Nanobody design against an arachnid metalloendopeptidase

The binder covered a surface of this arachnid metalloendopeptidase built mostly from loops, with short stretches of helix and strand. Acidic side chains, hydrophobic residues and exposed backbone lay side by side there.

Target sequence: MGIFEFGVFILCVCFSYASEEAYLGDLPLENPDLFGGDILGVEDAEDRNAVADKRMVWPGGIVPYVLDPGLIKTVNQAIMTNAMWLYGRDTCIKFVPRTDEKDYIRIFPGQGCYSHVGKTGGAQPVSLGMGCGYMGTVIHELGHAVGFFHEQNRSDRDDWLTIFWDNIKEGMADQFFKLKPEQNQLLTPFDYDSIMLYGSYTFSKDRSNLKTMVGRNNMLLKDVVRKYFMSKSDIIRFKKLYNCP

Starting nanobody (VHH): QVQLVESGGGSVQAGGSLRLSCAASGRTSIIYTMAWFRQAPGKERENVAVINRRSGRTYYAESVKGRFTISRDNAKNTVYLQMNSLKPEDTAVYYCAASKDLVSNFSDEELYDYWGQGTQVTVSS

Folding the sequences together gives this model.
Amino acid sequence: MGIFEFGVFILCVCFSYASEEAYLGDLPLENPDLFGGDILGVEDAEDRNAVADKRMVWPGGIVPYVLDPGLIKTVNQAIMTNAMWLYGRDTCIKFVPRTDEKDYIRIFPGQGCYSHVGKTGGAQPVSLGMGCGYMGTVIHELGHAVGFFHEQNRSDRDDWLTIFWDNIKEGMADQFFKLKPEQNQLLTPFDYDSIMLYGSYTFSKDRSNLKTMVGRNNMLLKDVVRKYFMSKSDIIRFKKLYNCP
Amino acid sequence: QVQLVESGGGSVQAGGSLRLSCAASGRTSIIYTMAWFRQAPGKERENVAVINRRSGRTYYAESVKGRFTISRDNAKNTVYLQMNSLKPEDTAVYYCAASKDLVSNFSDEELYDYWGQGTQVTVSS
Repeated sequence: MGIFEFGVFILCVCFSYASEEAYLGDLPLENPDLFGGDILGVEDAEDRNAVADKRMVWPGGIVPYVLDPGLIKTVNQAIMTNAMWLYGRDTCIKFVPRTDEKDYIRIFPGQGCYSHVGKTGGAQPVSLGMGCGYMGTVIHELGHAVGFFHEQNRSDRDDWLTIFWDNIKEGMADQFFKLKPEQNQLLTPFDYDSIMLYGSYTFSKDRSNLKTMVGRNNMLLKDVVRKYFMSKSDIIRFKKLYNCP
Repeated sequence: QVQLVESGGGSVQAGGSLRLSCAASGRTSIIYTMAWFRQAPGKERENVAVINRRSGRTYYAESVKGRFTISRDNAKNTVYLQMNSLKPEDTAVYYCAASKDLVSNFSDEELYDYWGQGTQVTVSS
């Protein structure tokens, strides 16, 4: 911002790529164009019903993938490989290099971090753009791709979380709306350590001073980027959704 | 499942203005990005302006900044391109495009899933 205001535009070259820099004021998991900040394809309640009704899981737990060549600019190869490997270690979900499969995920450096929820048919995007190259973030986005929404949107979340509606950025209150019971499978109790749970300052008007949600007894919630593994509950839920042995 | 129909093209003298419209129909809830492209005779099609439908955030090609404004009316599923201070080099067929995804490389036509038929804009010197 400031450099651009003072320069004769050494930065002219970046105009075709400005979309990634344009989100510096919005964290890459908190995209105002997307449901929950990082979920594509579920803006209407009907689309969320469709995901729940069909339980769009990957057959046999096999998720074919393609890594776009540009991904190495935003995600370390070891992080990408290790995140996928953890799903196969802890569950029956296996990410495999695509050969000719019709249904697969394409992982690429888009505008922030985002995914569809579950299998949507055909090539489907998983974006890991600038700021998304953290282990927790990658595991989180893969969690969407295999079928999970955010923990804070669970139909039972009000038993576990307090939402500070007045502290949420203008126009972003719907990012905290609960899914209806028929729109998601809970599978385990609420888990404060879930890789699918956002931190206490998510969508805050003033991220330095104003929390938007806390757990029981004013528990501070960790940001996704500070998590490194699926929680015990996450593993149980993934195994249950996919009927893992 | 989405159709895009452009209107508002025509002929104008240099320095004049035109307003293009792009009406989207069908399953428009799946559209995250809308854009205007243009193609002058003998040249490759190029991106002119982009708008993110929910946030309204906009992006412009350098050649049109300060002269063109992209806007939206989500109630009508319509995107507009207000073109002011038109120059002869703005003469082109203008196309509306839409994507089911957020677009990071605005000029990459493969990222846009739906295209209109185009509307001719001619700027006389």

All structures were computed, and every effect on binding was judged from a prediction model's rating of the interface rather than measured. Residues are numbered sequentially along each chain, not by an antibody scheme. Each variant was made from the template, meaning the best design so far, and compared with it. All mutations were in the binder, whose three binding loops are CDR1, CDR2 and CDR3.

1. Y32Q replaced a CDR1 tyrosine that lay against target L34, L40, G41 and E43 and hydrogen-bonded to the G41 backbone. Predicted binding was stronger, and this variant became the template. The glutamine bonded to the backbone of both target D33 and G41 while still touching L34 and L40. The pose shifted, moving binder R27 from target D47 to K119 and T120. An amide can both donate and accept hydrogen bonds, which probably suited this exposed backbone.

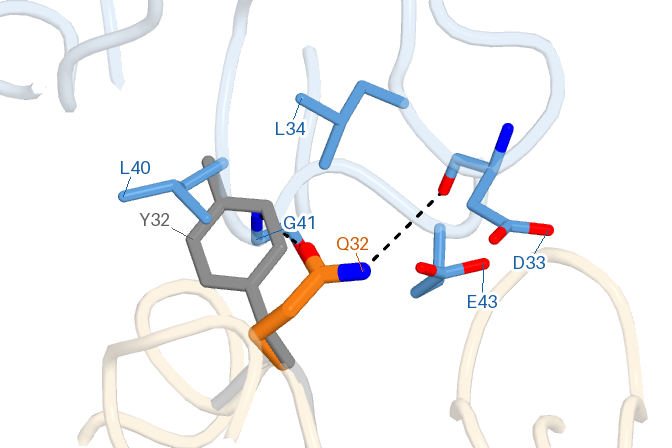
Y32Q near target D33, L34, L40, G41 and E43, with the old binder laid onto the new pose, the old side chain gray, the new one orange and target residues blue. Each close-up shows one of several predicted models, with close polar atoms joined by dashes; the discussion ignores those that don't recur across predictions.

2. R53K changed a CDR2 arginine that formed a salt bridge with target D47 and a hydrogen bond to the G41 backbone. Predicted affinity was far lower. The lysine found no lasting contact, and neighbouring binder R54 lost interactions with target D33 and L34. In this setting, positive charge alone apparently could not replace arginine's reach and forked tip.

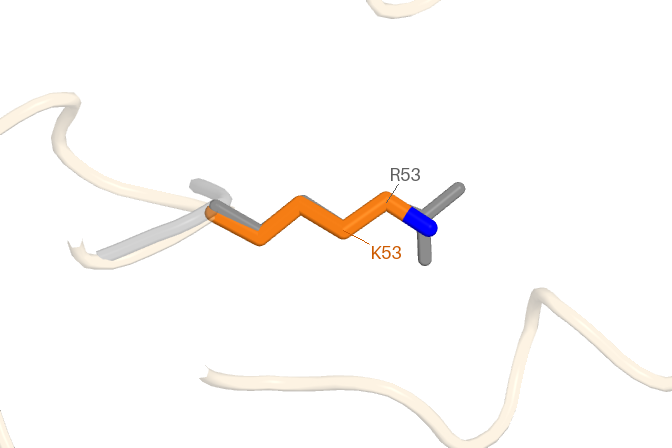
R53K, with the old binder laid onto the new pose.

3. N52L replaced a CDR2 asparagine that only grazed target D33. Predicted binding was essentially unchanged, and the template was kept. The leucine rested against D33, but binder Q32 lost touch with target L34 and binder R53 lost its bond to target G41, so gains and losses may have cancelled.

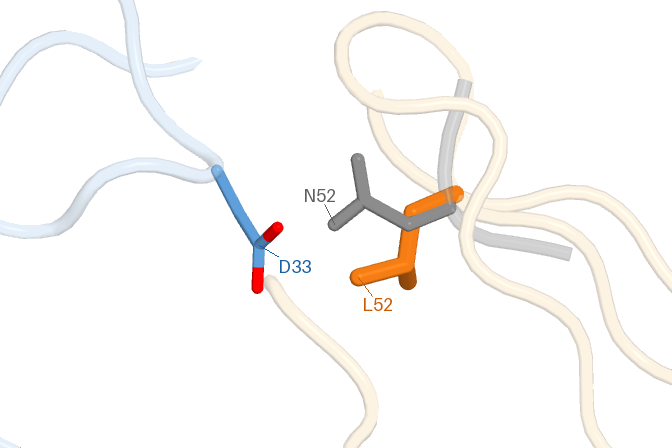
N52L beside target D33.

4. Q32M removed the glutamine that bonded to the backbone of target D33 and G41 and touched L34 and L40. The mutation was predicted to weaken binding greatly. Methionine lay against target L40 and E43 but made neither hydrogen bond, and binder R53 and R54 also lost bonds to the target backbone. Since the two side chains are similar in size, the polar tip was probably what mattered.

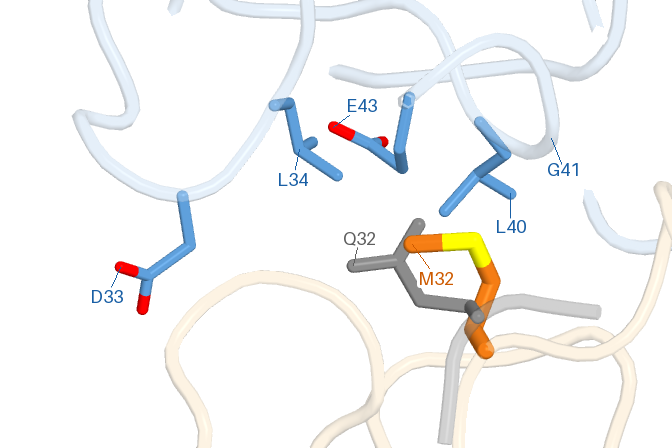
Q32M among target D33, L34, L40, G41 and E43.

5. R27N+S55G+L102I altered all three loops. R27 had bonded to the backbone of target K119 and T120, S55 had bonded to target D33, and L102 had leaned on target L34 and Y114. The variant was a poorer predicted binder. Isoleucine kept both of leucine's partners, whereas N27 only brushed T120 and G55 let go of D33. The lost hydrogen bonds were the likelier cause, though no mutation was isolated.

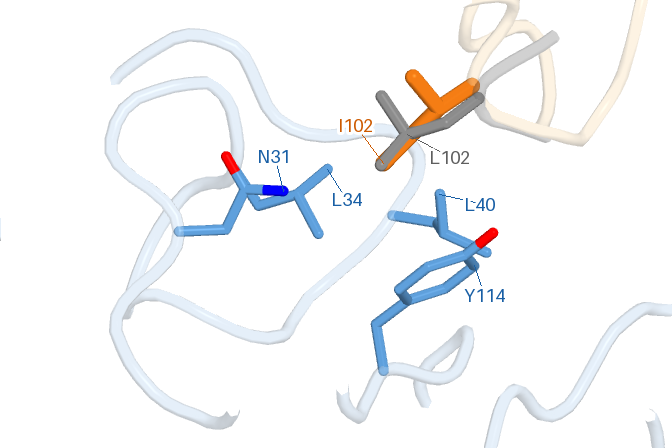
L102I with target N31, L34, L40 and Y114.

6. T28S+S29T+R53K changed a threonine with no stable partner, a serine touching target D47, and the arginine that held target D47 and G41. Predicted binding was much weaker. S28 remained unengaged, T29 skimmed G41, and K53 lay against target E43 without a salt bridge. Given variant 2, R53K could have accounted for the loss.

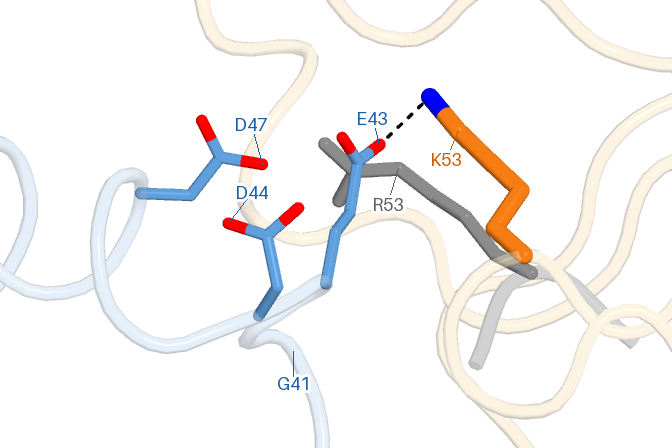
R53K with target G41, E43, D44 and D47.

7. T28I+R53S+S55Y replaced the same unengaged threonine, the arginine paired with target D47, and the serine bonded to target D33. It was far inferior by the score. None of the new residues held a contact, and the pose shifted, loosening binder R27 from target K119 and T120. Removing two polar anchors from CDR2 plausibly unsettled the whole interface.

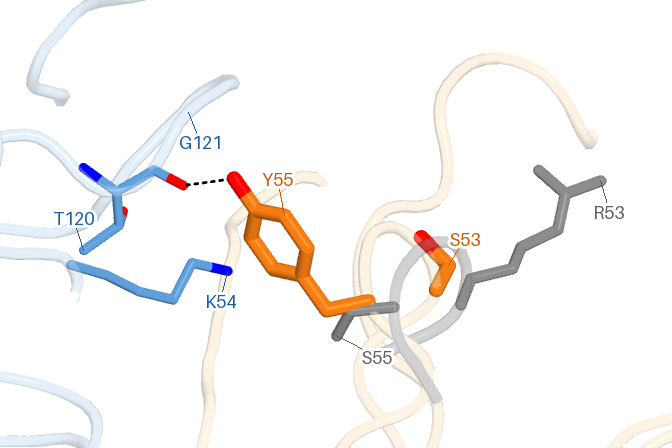
R53S+S55Y with target K54, T120 and G121, the old binder laid onto the new pose.

8. R27L+I31L+S55I changed the arginine bonded to target K119 and T120, an isoleucine in faint contact with target G41, and the serine on target D33. Predicted affinity was lower. L27 only grazed target D53 and T120, L31 behaved much as before, and I55 had no stable partner. These aliphatic side chains cannot form the hydrogen bonds of R27 and S55, which probably contributed.

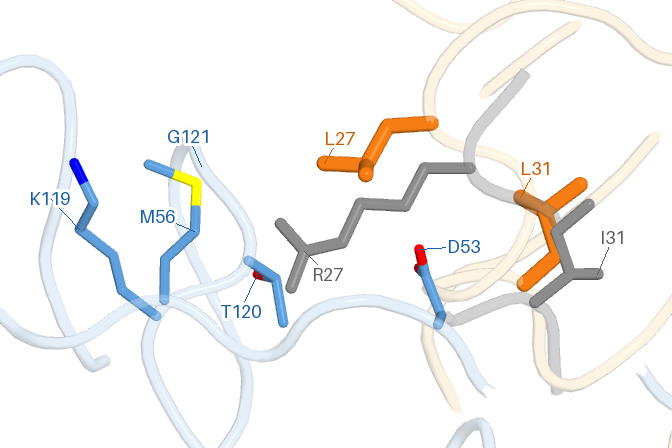
R27L+I31L with target D53, M56, K119, T120 and G121.

9. I30Q+R54L+R57N replaced an isoleucine resting on target T120 and two CDR2 arginines. R54 had touched target D33, L34, F35 and E43, bonded to the L34 backbone and formed a salt bridge with D174, while R57 had paired with D33. Predicted binding was far weaker. The binder could not be placed reliably, so no new contacts could be read. Losing two positive charges opposite an acidic surface was a plausible cause.

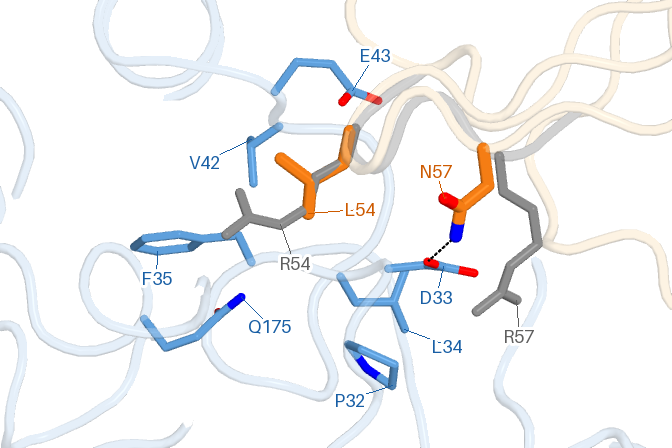
R54L+R57N with target residues including D33, L34, F35 and E43.

10. N52L+R53K+F106P changed the asparagine grazing target D33, the arginine holding target G41 and D47, and a CDR3 phenylalanine with no lasting target contact. Predicted affinity was higher, and all three mutations joined Y32Q in the template. L52 rested on D33, K53 bonded to the G41 backbone and lay against target E43, and binder framework residue R72 gained a salt bridge with E43. Alone, N52L had been neutral and R53K very harmful, so the result seemed to depend on F106P or on the combination. Proline might have reshaped CDR3, but the contacts did not reveal its role.

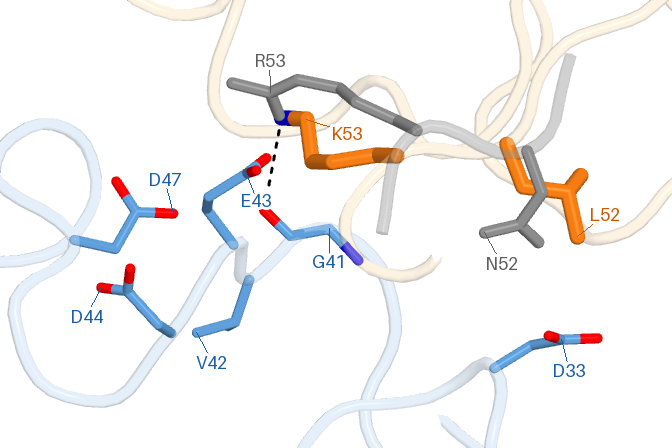
N52L+R53K with target D33, G41, V42, E43, D44 and D47.

11. I30L+R54G+S55T changed the isoleucine on target T120, the serine on target D33, and R54, which now engaged target L34, F35, E43, D174 and Q175. The result was a much poorer predicted binder. L30 and T55 preserved their predecessors' contacts, while G54 retained only a slight touch on E43. The missing arginine was therefore the leading suspect.

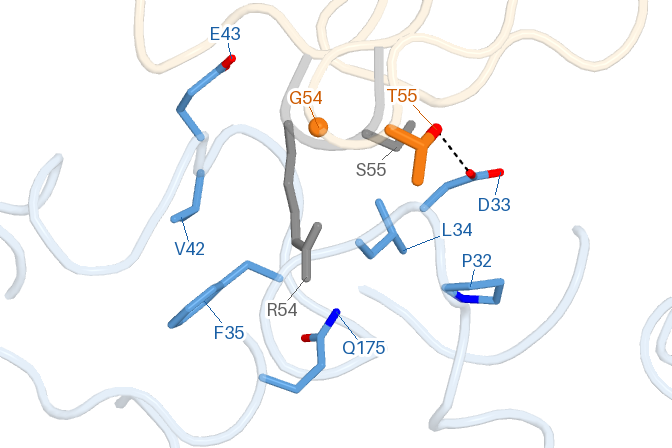
R54G+S55T with target residues including D33, L34, F35, E43 and Q175.

12. R27S+L52F+D101E changed one residue per loop. R27 had paired with target D53 and bonded to K119 and T120, L52 had rested on target D33, and D101 had bonded to target Y114 and touched P125. Together they were predicted to weaken binding sharply. S27 lost contact and F52 stayed on D33. E101 kept the Y114 bond, reached target F108 and gained a salt bridge with target R106, but binder K100 lost its bond to target T120. The losses around T120 may have outweighed the new charge pair.

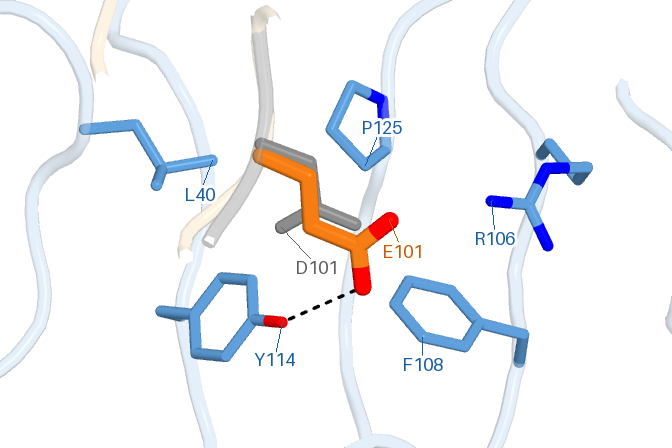
D101E with target L40, R106, F108, Y114 and P125.

13. K53R+K100R+D101L changed the lysine on target G41 and E43, a CDR3 lysine bonded to target H116, T120, G121 and A123, and the aspartate bonded to target Y114. Predicted affinity was much lower. R53 regained its salt bridge with target D47, R100 kept all those bonds except the one to T120, and L101 touched target F108 and P125 without bonding to Y114. The lost CDR3 bonds offered a likely explanation, but the three effects could not be separated.

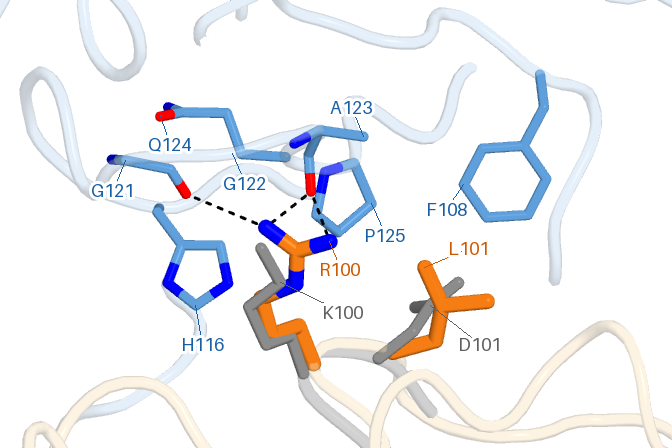
K100R+D101L with target residues including F108, H116, G121, A123 and P125.

14. R54V altered only the arginine spanning target L34, F35, E43, D174 and Q175. It was inferior by the score. Valine sat against target D33 and L34 but made no hydrogen bond or salt bridge. This suggested that the position needed length and a charged tip as well as nonpolar contact.

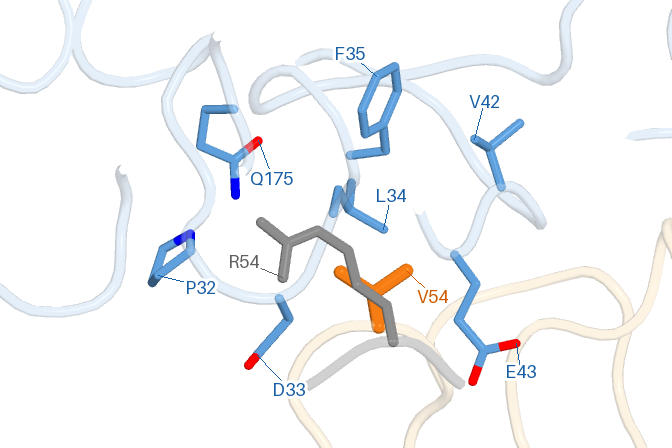
R54V with target residues including D33, L34, F35, E43 and Q175.

15. D101L, now alone, replaced the aspartate that bonded to target Y114 and touched P125. Predicted binding was far weaker, and the modelled complex was too uncertain to interpret. Leucine resembles aspartate in shape, so the carboxylate and its bond to the tyrosine probably mattered. This mutation could also have explained much of the decline in variant 13.

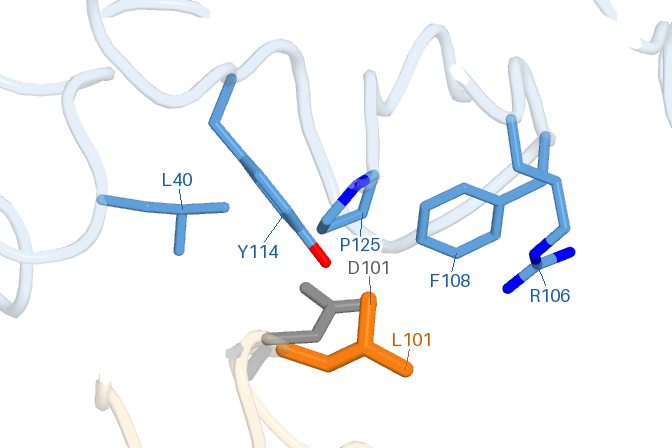
D101L with target L40, R106, F108, Y114 and P125.

16. K100F replaced the lysine whose side chain bonded to target T120 and the backbone of G121 and A123, and whose own backbone bonded to target H116. This gave a much poorer predicted binder. Only the H116 bond survived, presumably because a phenyl ring could not substitute for an amine donating hydrogen bonds to several loop oxygens.

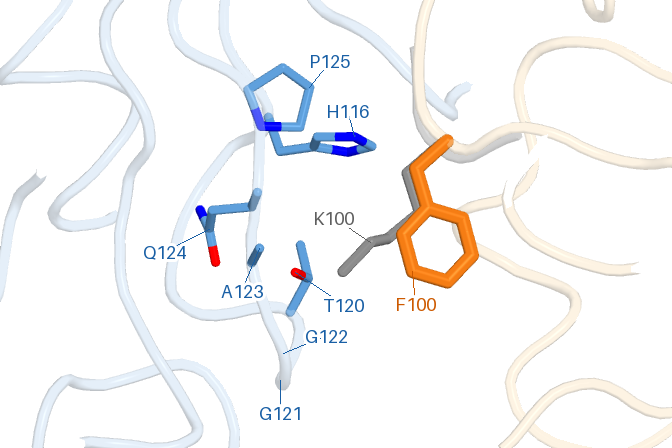
K100F with target residues including H116, T120, G121 and A123.

The best design was variant 10, carrying Y32Q+N52L+R53K+F106P. Its predicted binding was far stronger than that of the starting nanobody, and its interface was modelled with confidence.

Final sequence: QVQLVESGGGSVQAGGSLRLSCAASGRTSIIQTMAWFRQAPGKERENVAVILKRSGRTYYAESVKGRFTISRDNAKNTVYLQMNSLKPEDTAVYYCAASKDLVSNPSDEELYDYWGQGTQVTVSS

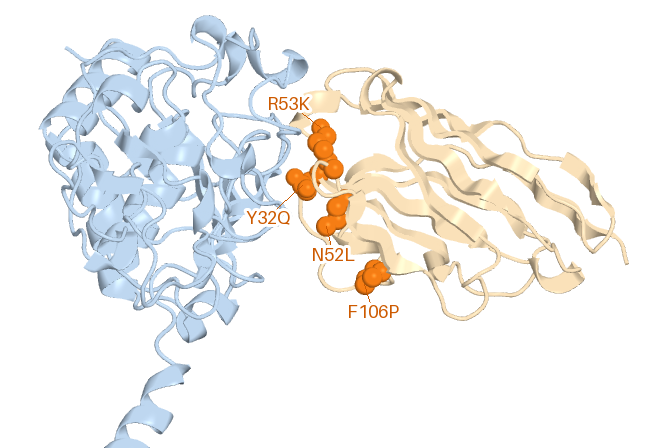
The final complex, with the target pale blue, the binder pale orange and side chains that differ from the start shown as orange spheres.

Overall, the predictions favored polar side chains that could bond to the target's loops. The clearest evidence came from single mutations: glutamine at binder position 32 for the backbone around target G41, arginine at 54 for target L34 and D174, lysine at 100 for the target loop from T120 to A123, and aspartate at 101 for target Y114. Binder position 53 favored a long basic residue that reached target G41, with lysine succeeding only alongside L52 and P106.

Combined mutations gave less direct support for keeping binder R27 near target T120, and binder S55 and R57 on target D33. Binder I30, L52 and L102 supplied nonpolar contact, though their individual value was not established. Above all, the predictions argued against replacing the polar anchors with hydrophobic residues, or assuming that a conservative exchange such as arginine to lysine would behave the same in every template.